# Reading an antibody interface on a bacterial thioredoxin-like protein

The starting design was an antibody Fv, a pair of heavy and light variable domains, modelled against a bacterial thioredoxin-like fold domain-containing protein. All structures and binding outcomes described here were predicted by computer, not measured.

Target sequence: MELKVLGGGCANCHKLEQLCRQVVDELGFQASVELVTDIKEIMKYGIMSTPALVVNGKVAVAGRVPDKARLTSILTSAAAE

Starting design: VH: EVQLVQSGAEVKKPGSSVKVSCKASGGTFKNVVISWVRQAPGQGLEWMGGILPSYGLTNYAQKFQGRVTITADESTSTAYMELSSLRSEDTAVYYCARNSFYSDLGFASWGQGTLVTVSS VL: NFMLTQPHSVSESPGKTVTISCTRSSGDIEDYNVYWYQQRPGSAPTTVIYRDDKRPSGVPDRFSGSIDSSSNSASLTISGLKTEDEADYYCQSFSPSEDSEVFGGGTKLTVL

The two are predicted to dock like this:
């Protein structure tokens, strides 16, 4: 499972990255977590707001930091695919 | 206040191309996305594509891929949208809209619109 | 195909309250920011709600936004309706299937 946190280095972008790493660790997912700050790379996903979470190449959350329960649900669903 | 000023209305024949300009007045294109959105008479808003002018990086809606070309000249703070192989259903008001890539506001600034009429 | 579905038109009397819905066809409304735009006749759109429920500077507090996960929809609510609120209203949200921002079909608000 590949996780990319898209953001320009804002506080919410780091918060989403930390939350992703925490959930991955707690649930034992086989996943990579990357913070993407390069505007050129971010533009390719077609979003207008950050932070965003990309799960296996698809934008799963845009413009917010989900709570832990919601993030857990998103990652569990992606791991079952 | 950043204002977006577009080129004037155009009348075009089917099969030709149109190029609409969008100039930022009182601001720059640094770290912003300029998008093009059209609205046919009596119809809704339709996103066509956008450009990150600092890098010339574009993203196009699938419907317009191959017919639309979006460019920018950062030195003049001007973006351009060219639509080729025009047909009557391309008659619309064409808007440019600006968002900061870090903006929470979506399309925070809009140009006044450019009417393009495609008629034989 | 991904859609943001809005009613074609709504109407209400001055001083009353109207709600315009925006229903997401796939994915969850709570995962993607919702924006609302007002377009008066002959004018460019302007933002009235961003990030689901926030107002830009200069937008009256009688405009409010909300989301409802159970119906997978967003709502724009306008209280204390004024004749100047008569306009077309569009929602917007991100579509991962389209890899782009998508507008709703738009709603004509008539203030009788």
């Amino acid at each position: 499972m590949e996780l990319k946190v898209l953001g320009g280095g804002c506080a919410n972008c780091h918060k989403l990255e930390q939350l992703c790493r925490q959930v991955v660790d707690e649930l034992g997912f086989q996943a990579s977590v990357e913070l993407v700050t390069d505007i050129k790379e971010i533009m390719k996903y077609g979003i207008m707001s950050t932070p965003a979470l990309v799960v296996n190449g698809k934008v799963a959350v845009a413009g917010r930091v989900p709570d832990k329960a919601r993030l857990t649900s998103i990652l569990t669903s992606a791991a079952a695919e | 206040e950043v204002q977006l000023v577009q080129s004037g209305a155009e009348v075009k024949k089917p099969g030709s191309s149109v190029k609409v300009s969008c100039k930022a007045s009182g601001g720059t294109f640094k770290n912003v996305v300029i998008s093009w959105v059209r609205q046919a008479p009596g119809q809704g808003l339709e996103w066509m594509g956008g450009i990150l002018p600092s890098y010339g990086l574009t993203n196009y809606a699938q419907k317009f891929q191959g017919r639309v070309t979006i460019t920018a000249d950062e030195s003049t703070s001007t973006a351009y949208m060219e639509l080729s192989s025009l047909r009557s259903e391309d008659t619309a008001v064409y808007y440019c809209a600006r968002n900061s890539f870090y903006s929470d506001l979506g399309f925070a600034s809009w140009g006044q619109g450019t009417l393009v009429t495609v008629s034989s | 195909n991904f859609m943001l579905t809005q009613p074609h038109s709504v109407s209400e009397s001055p001083g009353k309250t109207v709600t315009i819905s925006c229903t997401r066809s796939s994915g969850d409304i709570e995962d993607y920011n919702v924006y609302w735009y007002q377009q008066r006749p002959g004018s460019a759109p302007t933002t009235v709600i961003y990030r689901d429920d926030k107002r830009p500077s200069g937008v009256p507090d009688r405009f409010s936004g909300s989301i409802d996960s159970s119906s997978n929809s967003a709502s724009l609510t306008i209280s204390g309706l004024k004749t100047e609120d008569e306009a077309d209203y569009y929602c917007q949200s991100f579509s991962p299937s389209e890899d782009s921002e998508v507008f709703g079909g738009g709603t004509k608000l008539t203030v009788l």

Residues are numbered sequentially along each chain, not by an antibody scheme. Binder residues are labelled heavy or light, and all others belong to the target.

The heavy chain covered a helix bearing target I39, K40, I42 and M43, and both chains met at M48 in the following loop. The light chain's first binding loop, CDR-L1, lay along the target strand from V59 to A62 and made salt bridges with R70.

## CDR-L1 and CDR-H3

Trial 1 made the substitution light D31→V, which brought a large predicted loss against the starting design. The aspartate had formed a salt bridge with target R70, rested against V61 and shared a backbone hydrogen bond with A62. The valine variant could not be placed reliably on the target, so its contacts were uncertain. Valine cannot pair with arginine's charge, which is a plausible cause of the loss.

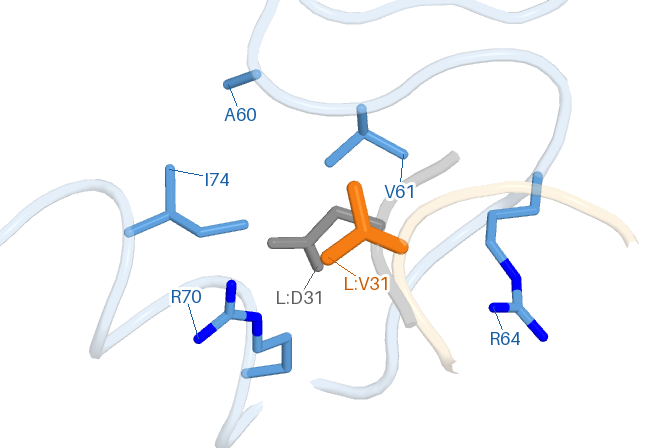
Light D31→V, with the old side chain in gray, the new one in orange and target residues including V61 and R70 in blue. Throughout, dashed lines are the polar contacts of just the one model drawn; the discussion ignores those that don't recur across predictions.

In trial 2, heavy F101→I made the modelled interaction stronger and was carried forward. In CDR-H3, the phenylalanine had touched target I39, I42 and M43, whereas isoleucine reached only I39. Neighbouring heavy Y102 gained a hydrogen bond to the T37 backbone, while heavy L57 lost M43 and light Y32 lost V61. The loop may have settled more favorably, but the contacts alone did not explain the gain.

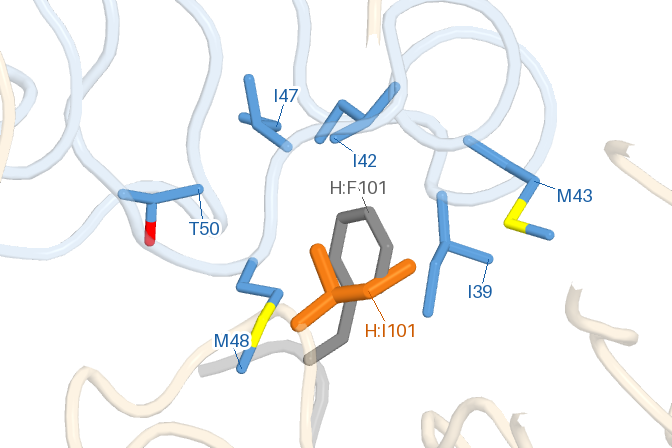
Heavy F101→I beside target I39, I42 and M43.

Light N33→A, in trial 3, was predicted to be advantageous and joined the best design so far. Alanine gave up the asparagine's hydrogen bonds to target S49, R64 and the G63 backbone, but kept the backbone pairing with A62 and the contact with G63. Elsewhere, heavy L57 regained M43, heavy N99 bonded to the M48 backbone, and the backbone of heavy I101 bonded to T50. A smaller side chain beside the target glycine probably let the Fv seat better.

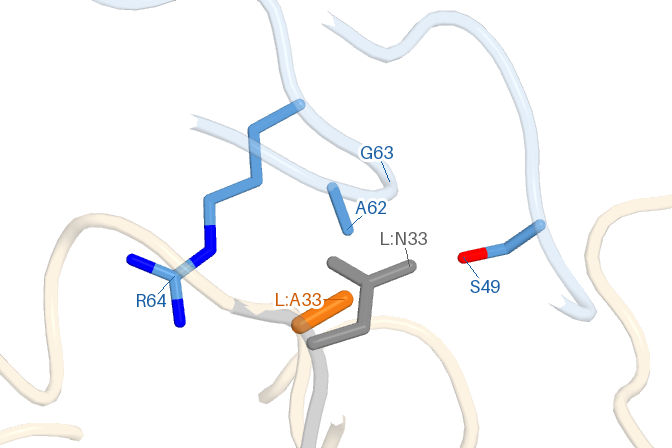
Light N33→A with target S49, A62, G63 and R64.

Trial 4 tested heavy Y102→L, which was predicted to be tolerated, with no clear change, and was not kept. The tyrosine had lain against target G7, G8 and I39 and bonded to the T37 backbone. Leucine only grazed G8 and T50, and heavy N31 lost its contact with I39. The tyrosine's contacts apparently contributed less than their extent suggested.

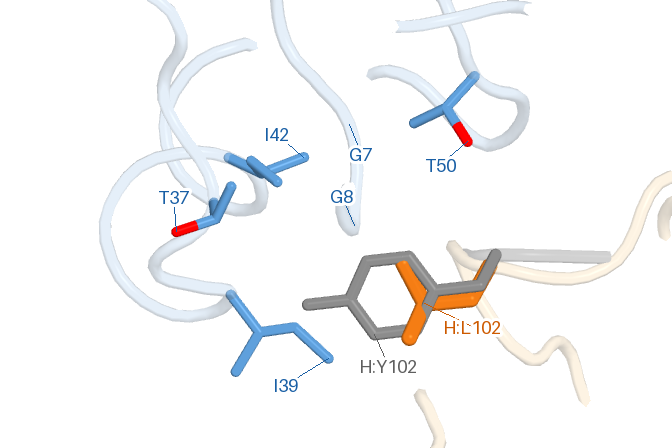
Heavy Y102→L near target G7, G8, T37 and I39.

With light I29→D in trial 5, the modelled interaction got weaker, and isoleucine stayed. Its backbone had hydrogen-bonded to target R64, whereas aspartate made only marginal contact with R70. Light D31 gained contact with V61, but light D28 lost its salt bridge to R70, light E30 stopped resting on that arginine, and heavy N99 lost its bond to M48. The isoleucine may have held CDR-L1 in a shape that presented its acidic neighbours to the target.

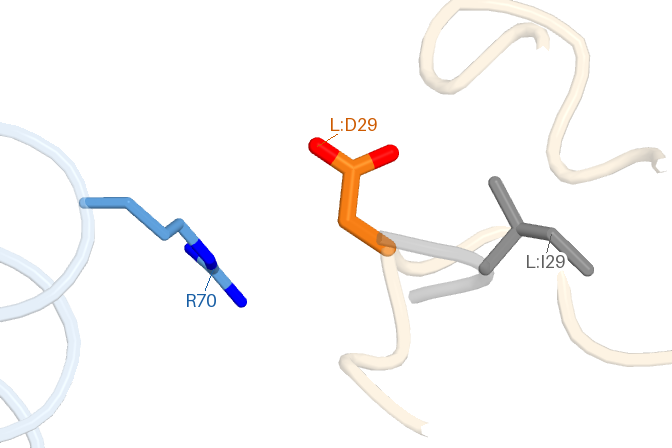
Light I29→D near target R70, with the old binder superimposed on the new pose.

## The I39 helix and the M48 loop

Trial 6, heavy Y55→I, gave a predicted loss and was set aside. This CDR-H2 tyrosine had spanned target I39 and K40, but isoleucine touched only K40. Heavy Y102 also lost I39, and the backbone of light P96 lost a hydrogen bond to K58. A broad ring seems to cover this part of the helix better than a shorter, branched side chain.

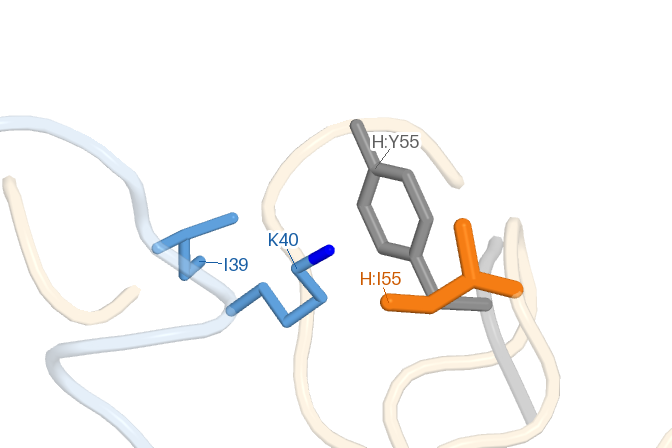
Heavy Y55→I against target I39 and K40.

Trial 7 combined heavy N99→P with light F94→D, and the pair was predicted to be severely damaging. The asparagine had touched target M48 and bonded to its backbone, while proline made no stable contact. The CDR-L3 phenylalanine had covered G46, I47 and V59. Aspartate instead touched I47 and A62 and bonded to S49 and the M48 backbone. Burying a charge on a nonpolar patch is costly, and proline can distort a loop, so either substitution could have been responsible. Neither was kept.

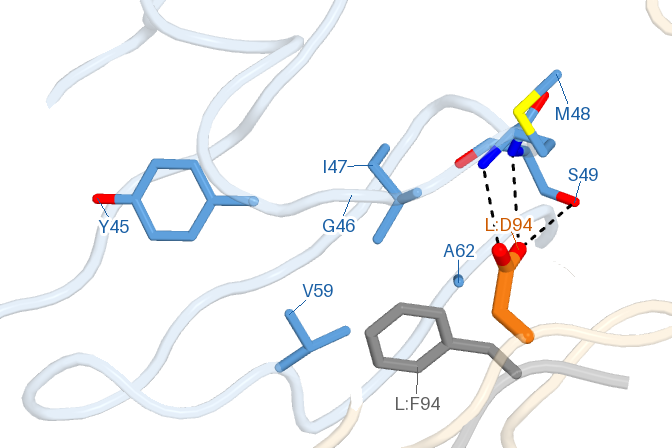
Light F94→D among target G46, I47, M48, S49 and V59.

In trial 8, heavy L52→K and light E101→D together weakened the modelled interaction and were dropped. Lysine exchanged the leucine's contact with target I39 for contact with M43 and bonds to the M43 and Y45 backbones. The shorter aspartate still touched M48 but lost the glutamate's bond to its backbone. Nearby packing was rearranged: heavy V33 and heavy L57 left M43, and heavy Y55 took it up. The new polar bonds may not have repaid that disturbance, though the two substitutions could not be judged separately.

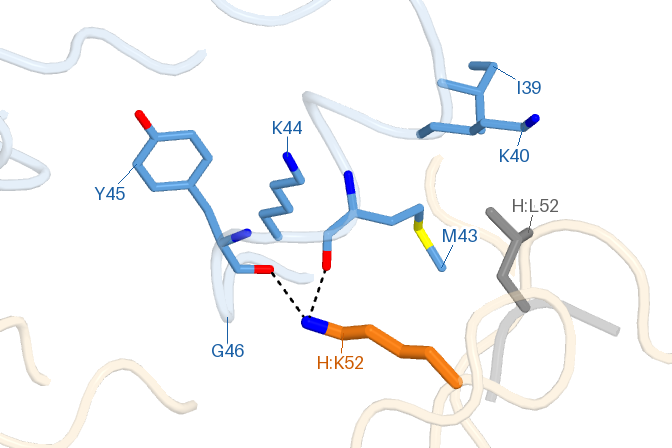
Heavy L52→K with target I39, M43 and Y45.

## Side chains facing the strand and the helix

Light A33→S, in trial 9, left predicted binding about the same, so alanine remained. Serine preserved the backbone pairing with target A62 and the contact with G63, and added hydrogen bonds to both backbones. Heavy N99 meanwhile lost its bond to M48. Together with trial 3, this suggested that small size mattered more here than side-chain hydrogen bonding.

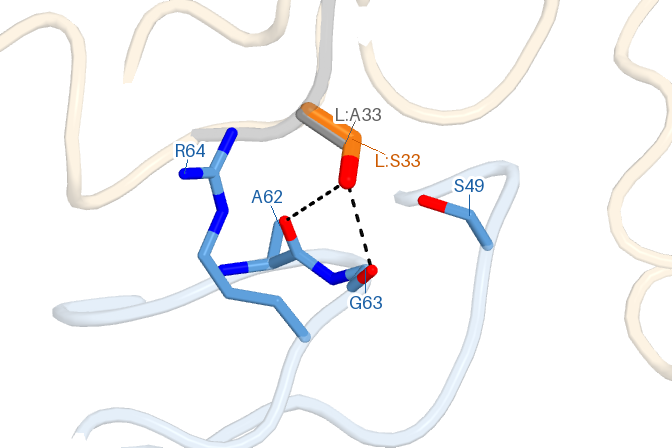
Light A33→S beside target A62 and G63.

Trial 10 paired heavy L52→V with light Y32→F, which was predicted to be tolerated but did not displace the best design so far. Valine kept target I39 and added M43, although heavy N31 and heavy Y102 lost I39. Phenylalanine lacked the tyrosine's hydrogen bonds to the V59 and A60 backbones, yet still lay along the strand, now over A60, V61 and A62. Each replacement preserved a nonpolar surface, which may explain the even result.

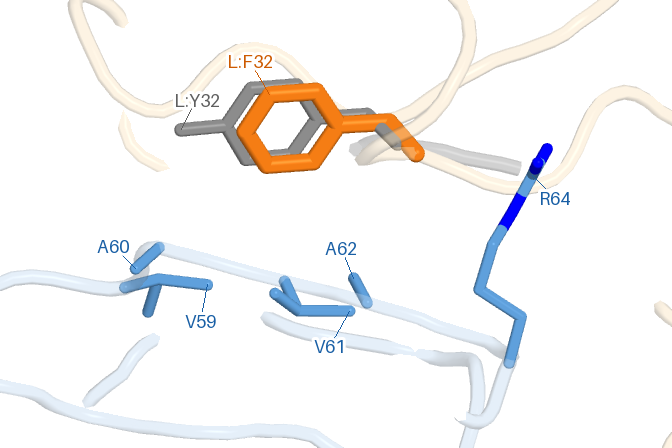
Light Y32→F along target V59, A60, V61 and A62.

A predicted loss followed heavy I101→T in trial 11, and isoleucine was retained. Threonine still touched target I39, but the backbone hydrogen bond to T50 disappeared. Both side chains branch close to the backbone, so the likelier difference was threonine's smaller size and its hydroxyl, a poor match for a hydrophobic helix face.

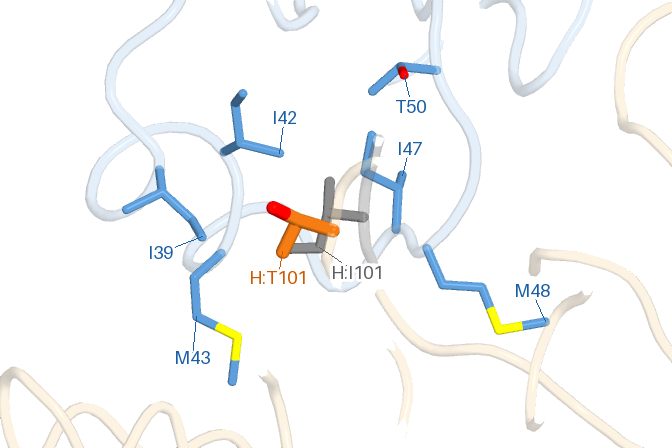
Heavy I101→T near target I39, I42 and T50.

## The edges of the interface near K40, T50 and K58

Trial 12 introduced heavy Y55→Q and heavy D104→L. The modelled interaction got weaker, and neither was kept. Glutamine held target K40 but lost I39, and light P96 lost its bond to K58, both as in trial 6. Leucine, like the aspartate before it, merely brushed T50. The resemblance to trial 6 pointed to the missing ring, although a cost from the leucine could not be excluded.

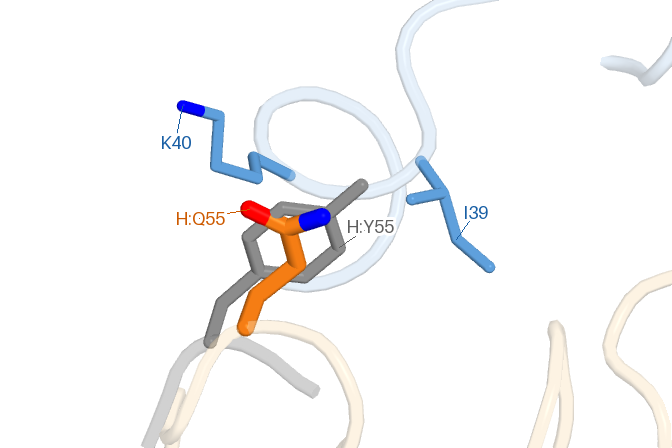
Heavy Y55→Q against target I39 and K40.

Trial 13 introduced heavy D104→N and light D99→K, a predicted gain that carried both into the best design so far. Asparagine turned a glancing contact with target T50 into a hydrogen bond to its backbone, plausibly because an amide can donate a bond where a carboxylate cannot. Lysine gave up the light-chain aspartate's salt bridge with K58 and only skimmed Y45 and G46. Light P96 also lost its bond to K58. The new T50 bond is an attractive explanation, but neither substitution was tested alone.

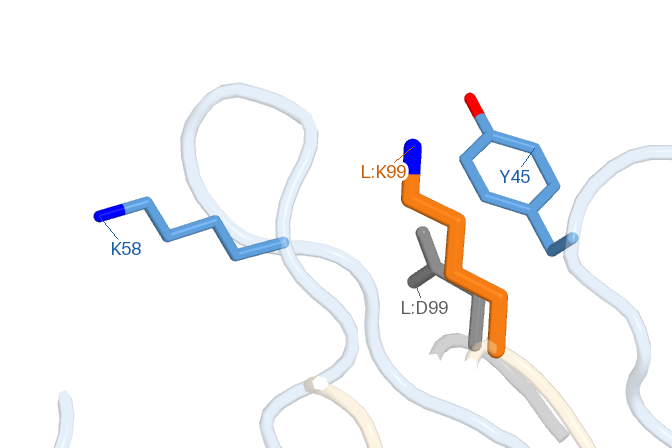
Light D99→K with target Y45 and K58.

## CDR-L1 and the CDR3 loops

In trial 14, light D31→I with light E101→V made the modelled interaction much weaker, and both were discarded. Isoleucine kept the backbone pairing with target A62 and touched A60, but the salt bridge to R70 was gone. Light E30 also lost its packing against R70, and light Y32 its bond to V59. Valine touched M48 as the glutamate had, though heavy W47 lost that contact. The valine's share was unknown, but the result agreed with trial 1 in suggesting that the charge facing R70 mattered.

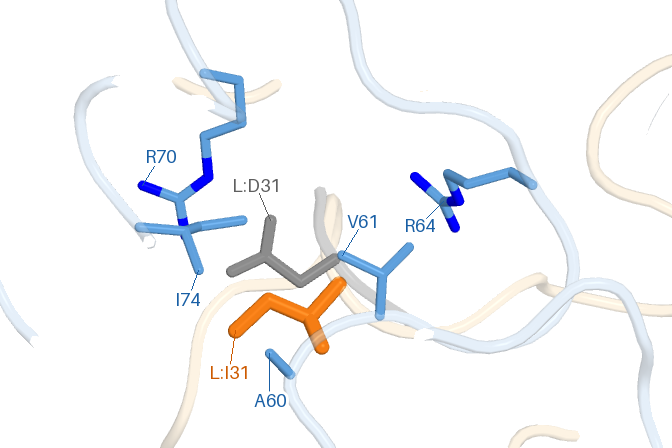
Light D31→I near target A60, V61 and R70.

Heavy I101→Y and light E30→Y, in trial 15, produced neither a predicted gain nor a loss and were not adopted. The heavy-chain tyrosine reached beyond target I39 to I42, M43, I47, M48 and T50, with hydrogen bonds to I47 and T50, while heavy Y102 lost G7 and T37. The light-chain tyrosine still lay against R70 but traded the salt bridge for a hydrogen bond to D67. A gain at one site may have cancelled a loss at the other, or both may have been neutral.

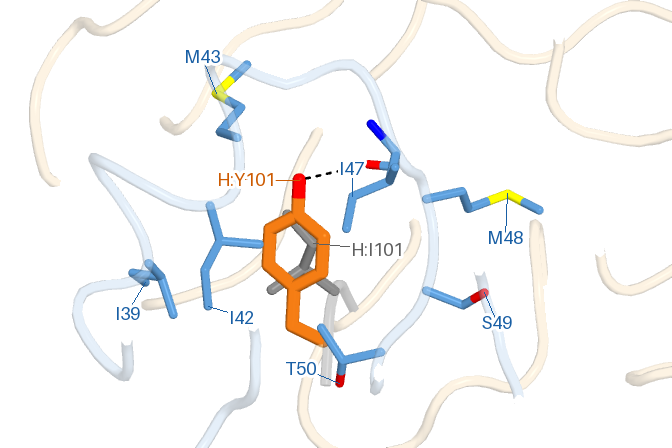
Heavy I101→Y among target I39, I42, M43, I47, M48 and T50.

Trial 16 combined heavy L105→R with light Y32→F and was predicted to be tolerated, leaving the best design so far unchanged. Neither leucine nor arginine made a lasting contact with the target. Phenylalanine again covered A60, V61 and A62 without the tyrosine's bonds to the strand backbone. As in trial 10, the hydroxyl appeared dispensable.

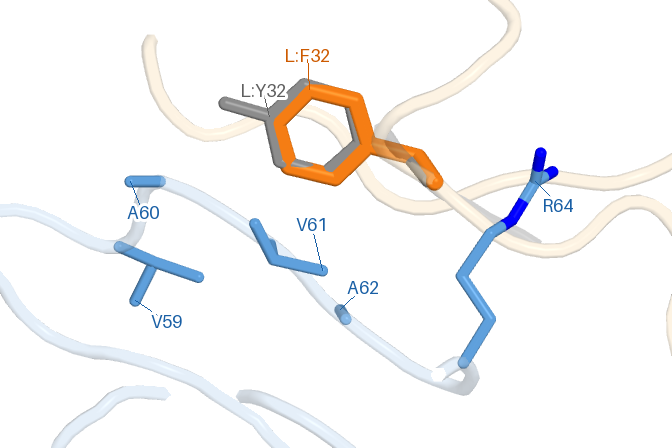
Light Y32→F with the target strand from V59 to A62, and R64.

Light Y32→V, in trial 17, caused a large predicted loss and was not kept. Valine retained the backbone hydrogen bond to target R64 but none of the tyrosine's contacts with V59, A60 and V61. Light F94 also lost V59 and heavy N99 lost M48, and new contacts elsewhere did not compensate. Set beside the phenylalanine variants, this implied that the aromatic ring was the important feature.

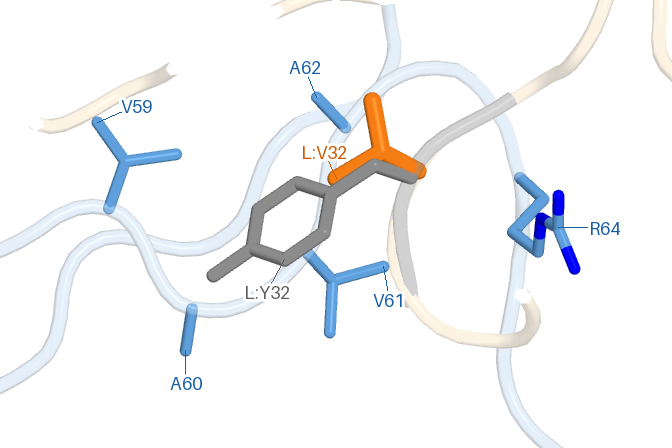
Light Y32→V beside target V59, A60, V61 and R64.

## The interface as a whole

The highest-ranked variant was that of trial 13, carrying heavy F101→I, heavy D104→N, light N33→A and light D99→K. It showed a large predicted gain over the starting design, and its interface was modelled with confidence.

Final design: VH: EVQLVQSGAEVKKPGSSVKVSCKASGGTFKNVVISWVRQAPGQGLEWMGGILPSYGLTNYAQKFQGRVTITADESTSTAYMELSSLRSEDTAVYYCARNSIYSNLGFASWGQGTLVTVSS VL: NFMLTQPHSVSESPGKTVTISCTRSSGDIEDYAVYWYQQRPGSAPTTVIYRDDKRPSGVPDRFSGSIDSSSNSASLTISGLKTEDEADYYCQSFSPSEKSEVFGGGTKLTVL

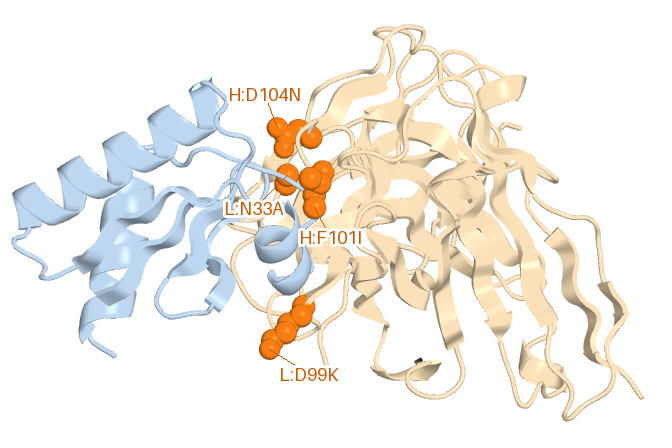
The final complex, with the target in pale blue, the binder in pale orange and side chains that differ from the start as orange spheres.

Along the target strand and around R70, the predictions favor a CDR-L1 with aspartate at light 31 to pair with the arginine and an aromatic ring at light 32 to cover the strand. They also favor a small residue at light 33, alanine or serine, next to G63, and isoleucine over aspartate at light 29.

On the I39 helix, they favor tyrosine at heavy 55 and isoleucine over phenylalanine or threonine at heavy 101, where tyrosine was tolerated as part of a pair. Less certain evidence from paired substitutions supports leucine or valine at heavy 52, asparagine at heavy 99 and phenylalanine at light 94 around the M48 loop, and asparagine at heavy 104 together with lysine at light 99. Heavy 102 and heavy 105 appeared more permissive.

The predictions argue against replacing light D31 with a hydrophobic residue, removing the rings at light 32 or heavy 55, and putting charged or polar groups where nonpolar side chains meet the target. They give no reason to pursue extra contacts for their own sake, since added hydrogen bonds and packing often brought no predicted gain.